Substitutions in an antibody Fv designed against a bacterial cyclophilin-like domain-containing protein

Target sequence: MKLRLEVGNSRITASVIDSGTARDFLSLLPLQLRMGDLHRREKCAHLPRPLSESGTLTKNYEVGDLAYRLPEGDIAVFYRHDGQTVPTGLITIAKANSHLKALSAEGPVDVTIDLAK

Starting Fv, heavy and light variable domains: VH: QVQLVESGGGVVRPGRSLRLSCAASGFDFSDYKINWVRQAPGKGLEWVAYIAQLGSYGYYRDSVKGRFTISRDDSKNTLYLQMNSLRTEDTAVYYCARGLYDEEIKSWRTRAMDVWGLGTTVTVSS VL: DIVMTQSPLSLSVTPGEPASISCRSSQSLLYFDGNYYLDWYLQKPGHSPQLLIYLASKRLSGVPDRFSGSGSGTEYTLKISRVEAEDVGVYYCMQGAGFPRTFGQGTKLEIK

Folding the sequences together gives this model.
């Protein structure tokens, strides 16, 4: 199962990592988010409600990860690795492998997230 | 009408355990983050832990991590704090406190705590 | 941890006069969503804390309009335009921008 993230003229495709958290995230789609920058490595946005925390908890991320960011329950997309962990934890929802440069602009970006058909 | 009531405090020796409860009424408990905050005698407020809506993970200040466990039973509208390996510095009044939902901006993400219980006293002494 | 420093630690105010309490954070309380996560609480003698101001400047419903909050970045202020007898107690700021949540040490307000 795949998601698409639309950022300006770019489309990012991500493969879903099946979990209760991921299925809960999918139930929110489509989403139109204004994603703010955090640490010059990730774009973050609030979700309209908290998700189930039934996915695998990790403190590590890879470039291209779409993750549920704990403890506040935000959604994050990682576009750069800064060599740090996320100490409070992440649950990975999907993994992308291309077009992440669209997310690297300083400041907020508008992102549409929906199922890939 | 919105109310939080703590119980389970007491006097115990160091190394022992206590379980605190916080009974909620007058609101939909499952929709809210809930916190524990403590206050040592004559001292200021200290955030201890919280648990998110529908969450199974607790989040803790470092000094209690590994010893305290926060949990919630939404079917009973009750928050718990299991306190193991108690130390004298854990002596305090323990409050449960509800996370604020801002009706004007429709946001559950304020981090503020709008409803507080009366507190339950924990004394750890030899 | 984000250290919250309040000043003054105590003040005595004549009824009807203004009061001002400052709160300084060891780092910015600005979050990725553009909000400043700074709250103000009052603990009256013998009572639980009560929320007054959140998101730096928003007054909780039911809090008198003589209370106002302001600030950004690392500097925040609670003002009481005309102090009343019921305003006696200890005022705490708390930050929600970082983890763990942390309070200032408190400011005791007394009536002269």
């Amino acid at each position: 199962m795949k998601l698409r993230l639309e950022v300006g003229n770019s489309r990012i495709t991500a493969s879903v990592i099946d979990s209760g958290t991921a299925r809960d995230f999918l139930s929110l789609l489509p989403l139109q988010l204004r994603m703010g920058d955090l640490h010059r490595r990730e774009k973050c946005a609030h979700l309209p409600r908290p998700l189930s925390e039934s996915g695998t908890l990790t403190k590590n991320y890879e470039v291209g990860d779409l993750a549920y960011r704990l403890p506040e329950g935000d959604i994050a997309v990682f576009y750069r690795h800064d060599g740090q962990t996320v100490p409070t934890g992440l649950i990975t929802i999907a993994k992308a492998n291309s077009h992440l440069k669209a997310l690297s602009a300083e400041g907020p970006v508008d992102v549409t997230i929906d199922l890939a058909k | 009408q919105v109310q939080l009531v703590e119980s389970g405090g007491g006097v115990v020796r160091p190394g022992r355990s206590l379980r605190l409860s916080c009974a909620a009424s007058g609101f939909d408990f499952s929709d809210y983050k809930i916190n524990w905050v403590r206050q040592a005698p004559g001292k200021g407020l200290e955030w201890v832990a919280y648990i998110a809506q529908l969450g199974s993970y607790g989040y803790y200040r470092d000094s209690v991590k590994g010893r305290f466990t926060i949990s919630r039973d939404d079917s009973k509208n009750t928050l718990y704090l299991q306190m193991n390996s108690l130390r004298t510095e854990d002596t305090a009044v323990y409050y449960c406190a509800r996370g604020l939902y801002d009706e004007e901006i429709k946001s559950w993400r304020t981090r503020a705590m709008d409803v507080w219980g009366l507190g339950t006293t924990v004394t750890v002494s030899s | 941890d984000i250290v919250m420093t309040q000043s003054p630690l105590s003040l005595s105010v004549t009824p009807g006069e203004p009061a001002s309490i400052s709160c300084r954070s060891s780092q910015s309380l600005l979050y990725f969503d553009g909000n400043y996560y700074l709250d103000w609480y009052l603990q009256k003698p013998g009572h639980s804390p009560q929320l007054l101001i959140y998101l730096a400047s928003k007054r909780l419903s039911g809090v008198p309009d003589r209370f106002s909050g302001s600030g950004s970045g690392t500097e925040y202020t609670l003002k009481i335009s005309r102090v009343e007898a019921e305003d006696v107690g200890v005022y705490y700021c708390m930050q929600g921008a970082g983890f763990p949540r942390t309070f200032g040490q408190g400011t005791k307000l007394e009536i002269k």

The target is a bacterial cyclophilin-like domain-containing protein, possibly represented here by a single domain. The site combines target strand residues, including G36, L38, C44, A45, L70 and D74, with loop residues, including H46, P50, E53, L57, P71, E72 and T88. It therefore places nonpolar surfaces beside acidic side chains. All structures and binding outcomes described here are computed, not measured. Binder residues are labelled heavy or light and numbered sequentially along each chain, not by an antibody convention. Each design is built from and compared with the reference, the best design up to that point. The first reference is the starting Fv, which cannot be placed reliably on the target.

The first design carries heavy S56K and is classified as affinity-enhancing in the prediction. The Fv now adopts a defined pose, in which this CDR-H2 lysine makes a backbone hydrogen bond to target E53. A positive side chain plausibly suits the acidic surroundings better than serine does, although no salt bridge appears and the serine's contacts are unknown. This design becomes the reference.

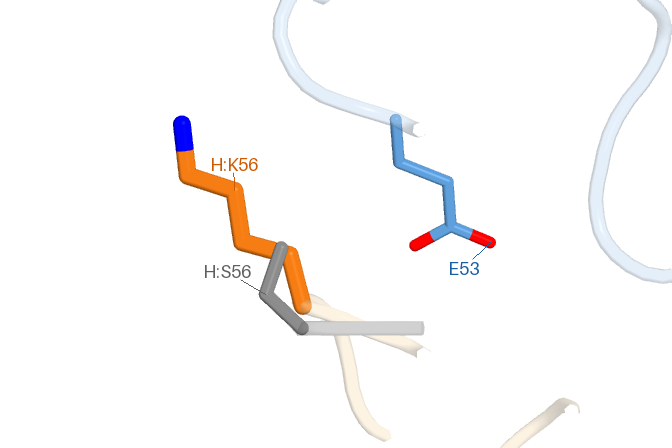
Heavy S56K beside target E53, with the old side chain in gray, the new one in orange and the target in blue. Dashes in these pictures mark polar contacts in a single prediction; the description keeps to bonds found in a majority of the models.

For the variant with heavy Y57R and heavy Y59R, the prediction is that it binds the target far worse. In the reference, heavy Y57 lies against target E53 and L57 and makes a backbone hydrogen bond to that glutamate, while heavy Y59 covers target L70 and P71. With arginine at both CDR-H2 positions, no reliable pose remains. Flexible, charged side chains are probably poor replacements for rings on this largely nonpolar patch, even with an acid nearby. Neither substitution is kept.

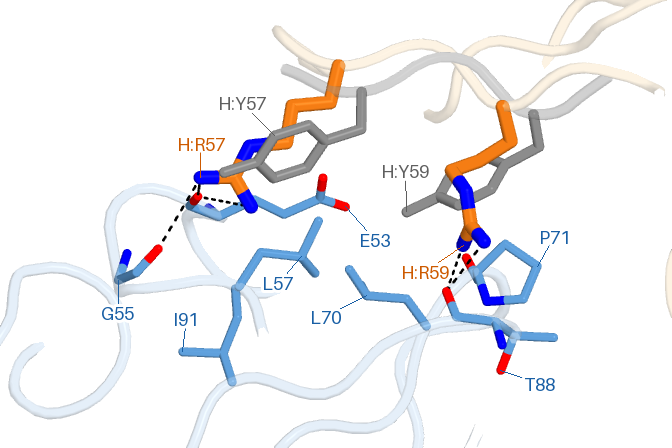
Heavy Y57R and Y59R with target E53, L57, L70, P71 and T88.

In terms of predicted binding, light Y31F with light F32L makes the Fv far inferior to the reference. Both positions are in CDR-L1. Light Y31 only grazes target R69 and D74, whereas light F32 rests against target G36, C44, A45, H46 and D74. The variant has no dependable placement. Loss of the well-seated phenylalanine ring is the likelier cause, but its effect cannot be separated from loss of the tyrosine hydroxyl. The reference is unchanged.

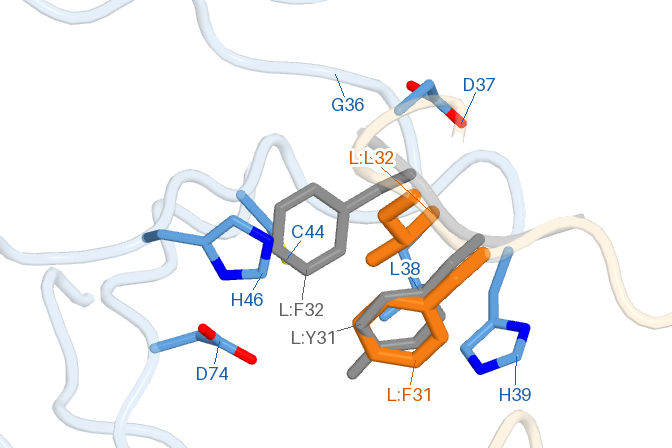
Light Y31F and F32L, overlaid on the reference pose, with target residues including G36, L38, C44, H46 and D74.

Introducing heavy Y59W and heavy R109N is expected to raise binding. The tryptophan keeps the tyrosine's contacts with target L70 and P71 and extends to target T88. In CDR-H3, the arginine simply leaned on target H46, while the shorter, neutral asparagine retains that contact and hydrogen bonds to target H46 and D74. Heavy K56 also settles against target E53. Either substitution could account for the gain, and both pass into the new reference.

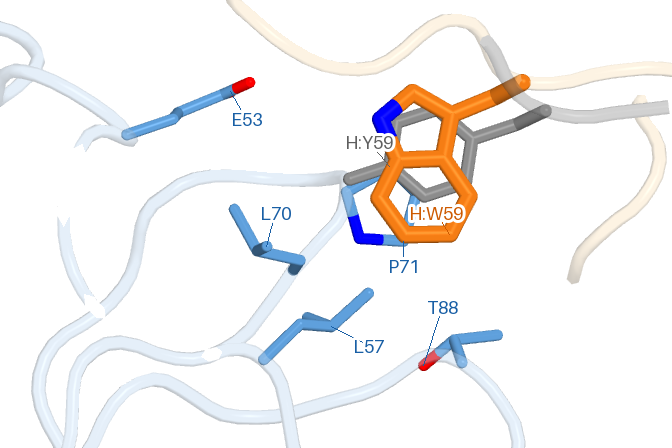
Heavy Y59W with target E53, L57, L70, P71 and T88.

The design combining heavy Y57K and light Y31F is computed to be strongly affinity-reducing. The new lysine scarcely reaches target L57 and gives up the tyrosine's packing and backbone hydrogen bond with target E53. Neighbouring heavy K56 loses its hold on that glutamate too. Light F31, by contrast, sits against target H46, which the tyrosine only brushed. The lost contacts point to heavy position 57, where a ring may support the adjoining loop, although the pair does not isolate it. Both substitutions are dropped.

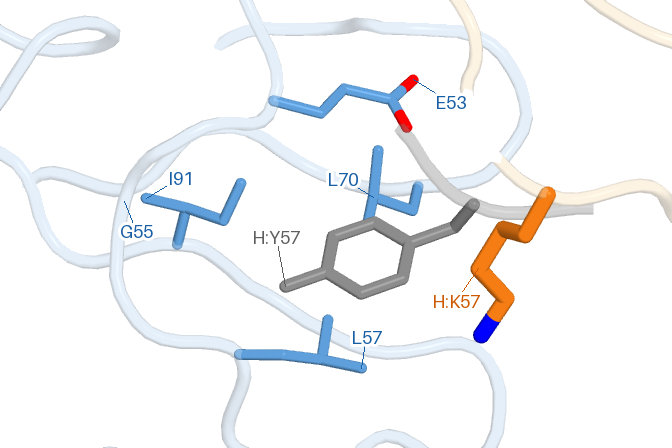
Heavy Y57K with target E53, G55, L57, L70 and I91.

The variant with heavy L54V and light F32R is predicted to bind much more weakly. Heavy L54, in CDR-H2, touches target S52 in the reference, and light F32 lies over target C44, A45, H46 and D74. After the substitutions, the position of the Fv becomes uncertain. Valine shortens the reach of one side chain, and arginine replaces the other's flat nonpolar face with a charge. As with leucine earlier, removing the light F32 ring accompanies a large loss, again with a second substitution present. The reference stands.

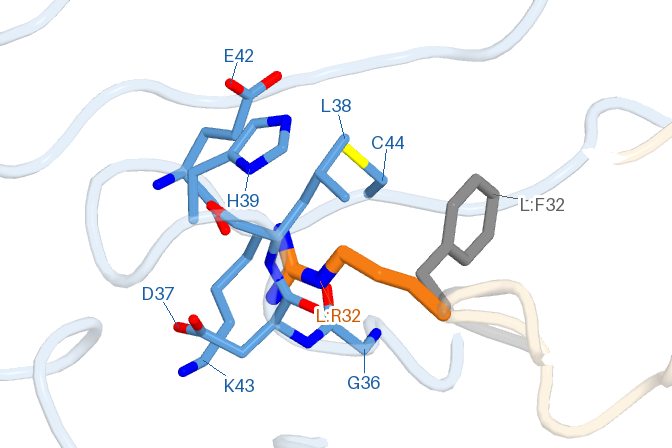
Light F32R, overlaid on the reference pose, with target residues including G36, D37, L38, E42 and C44.

As far as modelled binding is concerned, heavy I34M makes the Fv superior to the reference. Neither isoleucine nor methionine at this CDR-H1 position makes a persistent contact with the target, so direct contacts do not explain the result. Elsewhere, heavy W59 gains a contact with target L57. The unbranched methionine may alter packing within the heavy domain and so adjust the binding loops. Heavy M34 is carried forward.

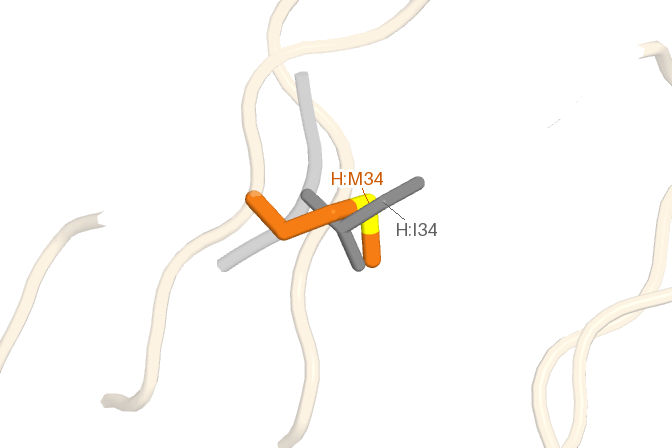
Heavy I34M, with no target residue near enough to be drawn.

Introducing heavy N109E is predicted to lower binding. The asparagine's hydrogen bonds to target H46 and D74 disappear, and the glutamate lies against target H46 and E72 with its negative charge close to target D74. Repulsion between carboxylates is a reasonable explanation. The reference keeps heavy N109.

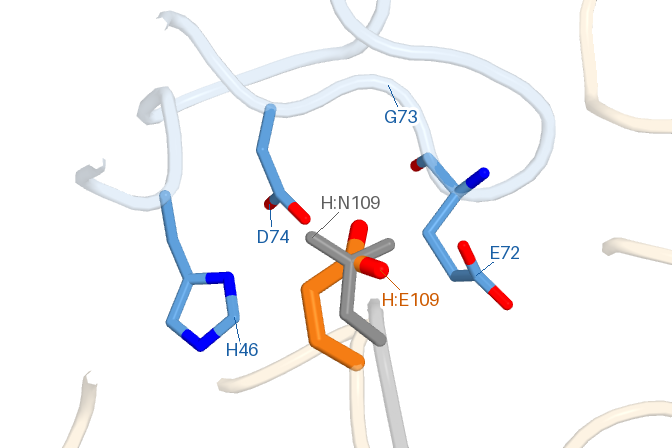
Heavy N109E with target H46, E72, G73 and D74.

The design with heavy W59Y and light A97L falls in the affinity-enhancing class by prediction. The restored tyrosine gives up the tryptophan's contacts with target L57 and L70, stays on target P71 and T88, and hydrogen bonds to the backbone of that threonine. Light position 97, in CDR-L3, has no lasting target contact as either alanine or leucine. Contacts also shift across CDR-H2. Heavy Y50 trades a hydrogen bond to the target P71 backbone for one to target E72, and heavy A52 meets target P71. Heavy Y57 reaches target L70 but loses its backbone-mediated hydrogen bonds with target E53 and G55. The gain may reflect this reseating, an indirect effect of the leucine, or both. The pair enters the reference.

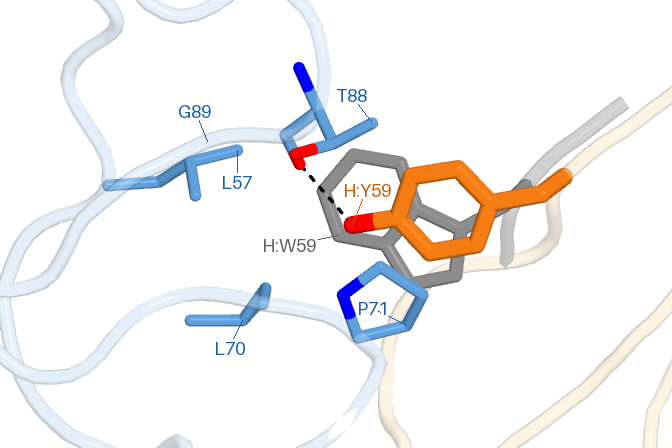
Heavy W59Y with target L57, L70, P71, T88 and G89.

With heavy W108F and light F99R, the Fv is expected to bind far worse. Heavy position 108, in CDR-H3, is marginal in both forms, skimming target P48 as tryptophan and target P50 as phenylalanine. In CDR-L3, light F99 rests on target P71, whereas the arginine lies against target T88 instead. Heavy K33 gains a contact with target E72. Uncovering the proline is a plausible cause of the loss, though the tryptophan could also matter for the shape of its own loop. Neither substitution is retained.

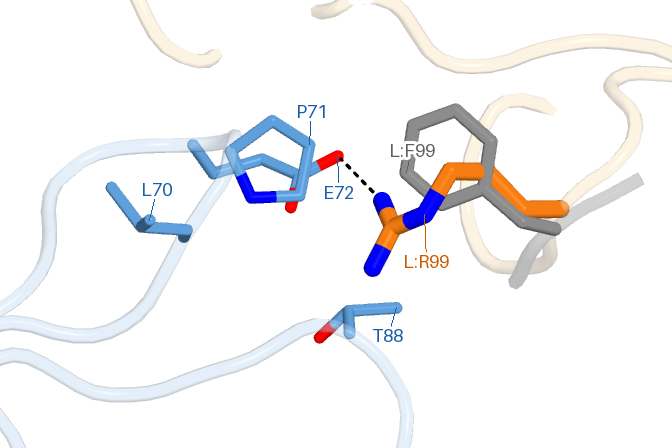
Light F99R with target L70, P71, E72 and T88.

In computed binding, heavy N109K leaves the Fv inferior to the reference. Lysine still touches target H46 but lacks the asparagine's hydrogen bond to it, and forms no salt bridge with the nearby acids. Since glutamate is also unfavorable, this position may accommodate a charge of either sign poorly. Heavy N109 stays.

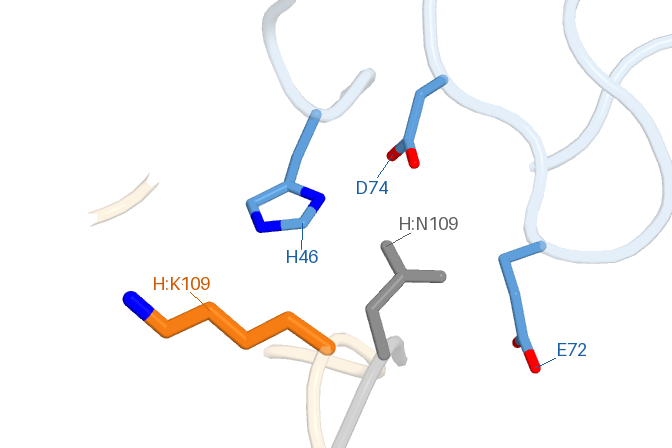
Heavy N109K with target H46, E72 and D74.

Introducing light F32Y and light F99Y is expected to reduce binding. Light Y32 keeps most of the phenylalanine's contacts, reaches target L38 and adds hydrogen bonds to target H46 and D74. Light Y99 remains on target P71, but heavy A52 loses contact with that proline. The contacts do not readily explain the decline. One possibility is that the added hydroxyls cost more to remove from water than their hydrogen bonds return. The reference keeps both phenylalanines.

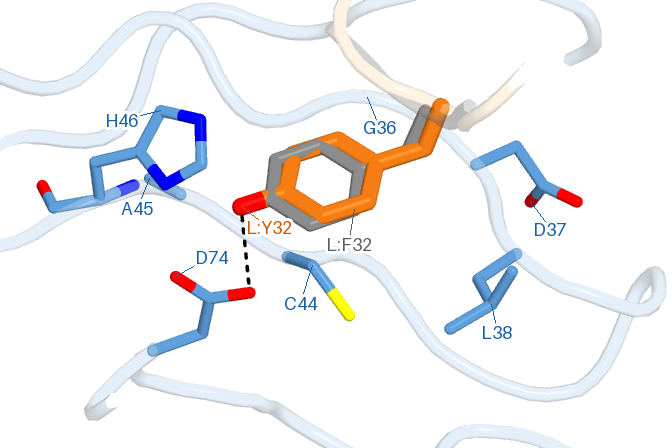
Light F32Y with target residues including G36, L38, C44, A45, H46 and D74.

The design carrying heavy K33V and heavy A52W is predicted to be strongly affinity-reducing. In CDR-H1, the lysine's glancing contacts with target P71 and E72 vanish with valine. Where the alanine touched target P71, the tryptophan spreads over target P50, E72 and G73 and hydrogen bonds to the target P71 backbone. Heavy Y50 also bonds to that backbone, but loses its packing on the proline and its bond to target E72. Heavy Y59 gains a hydrogen bond to target E53 as heavy K56 loses its own, and light Y31 meets target H46. The bulky ring may displace its neighbours, and removing a positive charge near target E72 may add to the cost. This design is set aside.

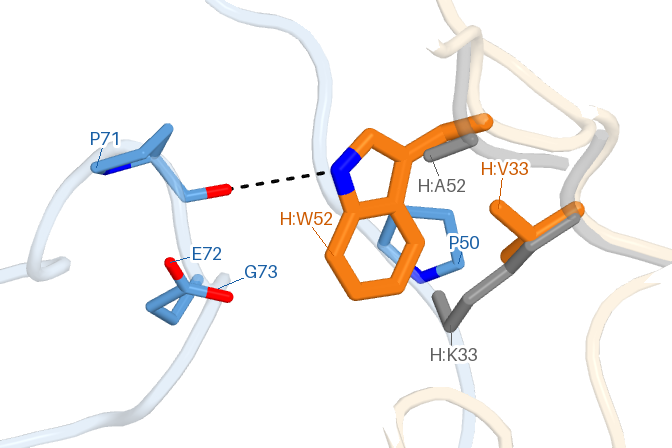
Heavy K33V and A52W, with the reference overlaid on the variant's pose, beside target P50, P71, E72 and G73.

For the heavy Q53Y variant, the prediction is weaker binding. Glutamine and tyrosine both contact target P50 from this CDR-H2 position, so the ring finds no new partner. Light Y31 gains a hydrogen bond to target D74, but heavy Y50 loses its bond to target E72 and heavy A52 leaves target P71. The larger residue seems to disturb the fit of the loop. Heavy Q53 is retained.

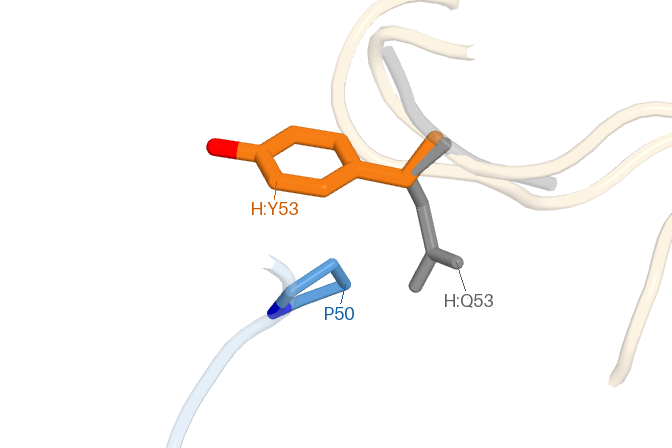
Heavy Q53Y with target P50.

In terms of predicted binding, heavy N109I puts the Fv on par with the reference. Isoleucine preserves the contact with target H46 without the asparagine's hydrogen bond. That bond thus appears dispensable, and the losses with glutamate and lysine more likely reflect their charge or length. The reference does not change.

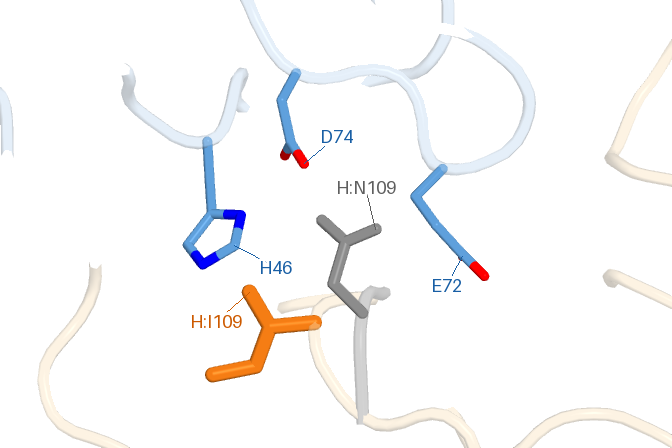
Heavy N109I with target H46, E72 and D74.

The best design overall is the reference established by heavy W59Y and light A97L. It differs from the start by heavy I34M, S56K and R109N and light A97L, with heavy position 59 back at tyrosine. It has a confidently modelled interface and is predicted to bind far better than the starting Fv.

Its sequence is: VH: QVQLVESGGGVVRPGRSLRLSCAASGFDFSDYKMNWVRQAPGKGLEWVAYIAQLGKYGYYRDSVKGRFTISRDDSKNTLYLQMNSLRTEDTAVYYCARGLYDEEIKSWNTRAMDVWGLGTTVTVSS VL: DIVMTQSPLSLSVTPGEPASISCRSSQSLLYFDGNYYLDWYLQKPGHSPQLLIYLASKRLSGVPDRFSGSGSGTEYTLKISRVEAEDVGVYYCMQGLGFPRTFGQGTKLEIK

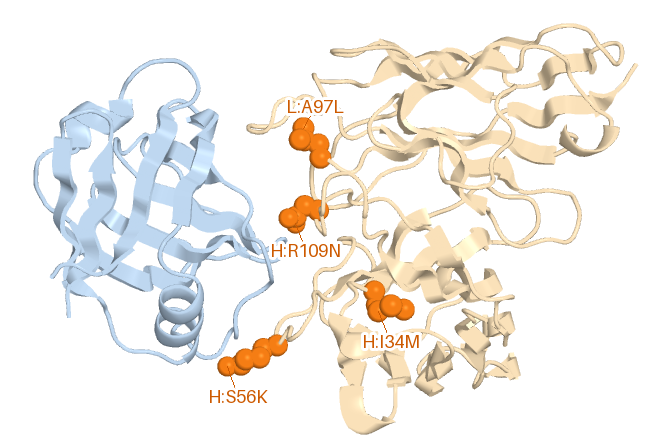
The whole final complex, with the target in pale blue, the binder in pale orange and side chains that differ from the start as orange spheres.

The predictions favor aromatic cover for the target's nonpolar patches: heavy Y57 on target L57 and L70, heavy Y50, heavy Y59 and light F99 around target P71, and light F32 beside target C44, A45 and H46. Basic residues meet the acids, with heavy K56 at target E53 and both heavy R111 and light R101 forming salt bridges to target E72, although these arginines are not varied. At target H46, which also hydrogen bonds to light D33, heavy position 109 is best uncharged, as asparagine or isoleucine. Away from the interface, methionine is preferred to isoleucine at heavy position 34. The predictions disfavor charged replacements for the interface rings, extra bulk at heavy positions 52 and 53, and hydroxyls added to light F32 and F99 together. Much of that evidence comes from paired substitutions, so it supports the overall pattern more firmly than any single position.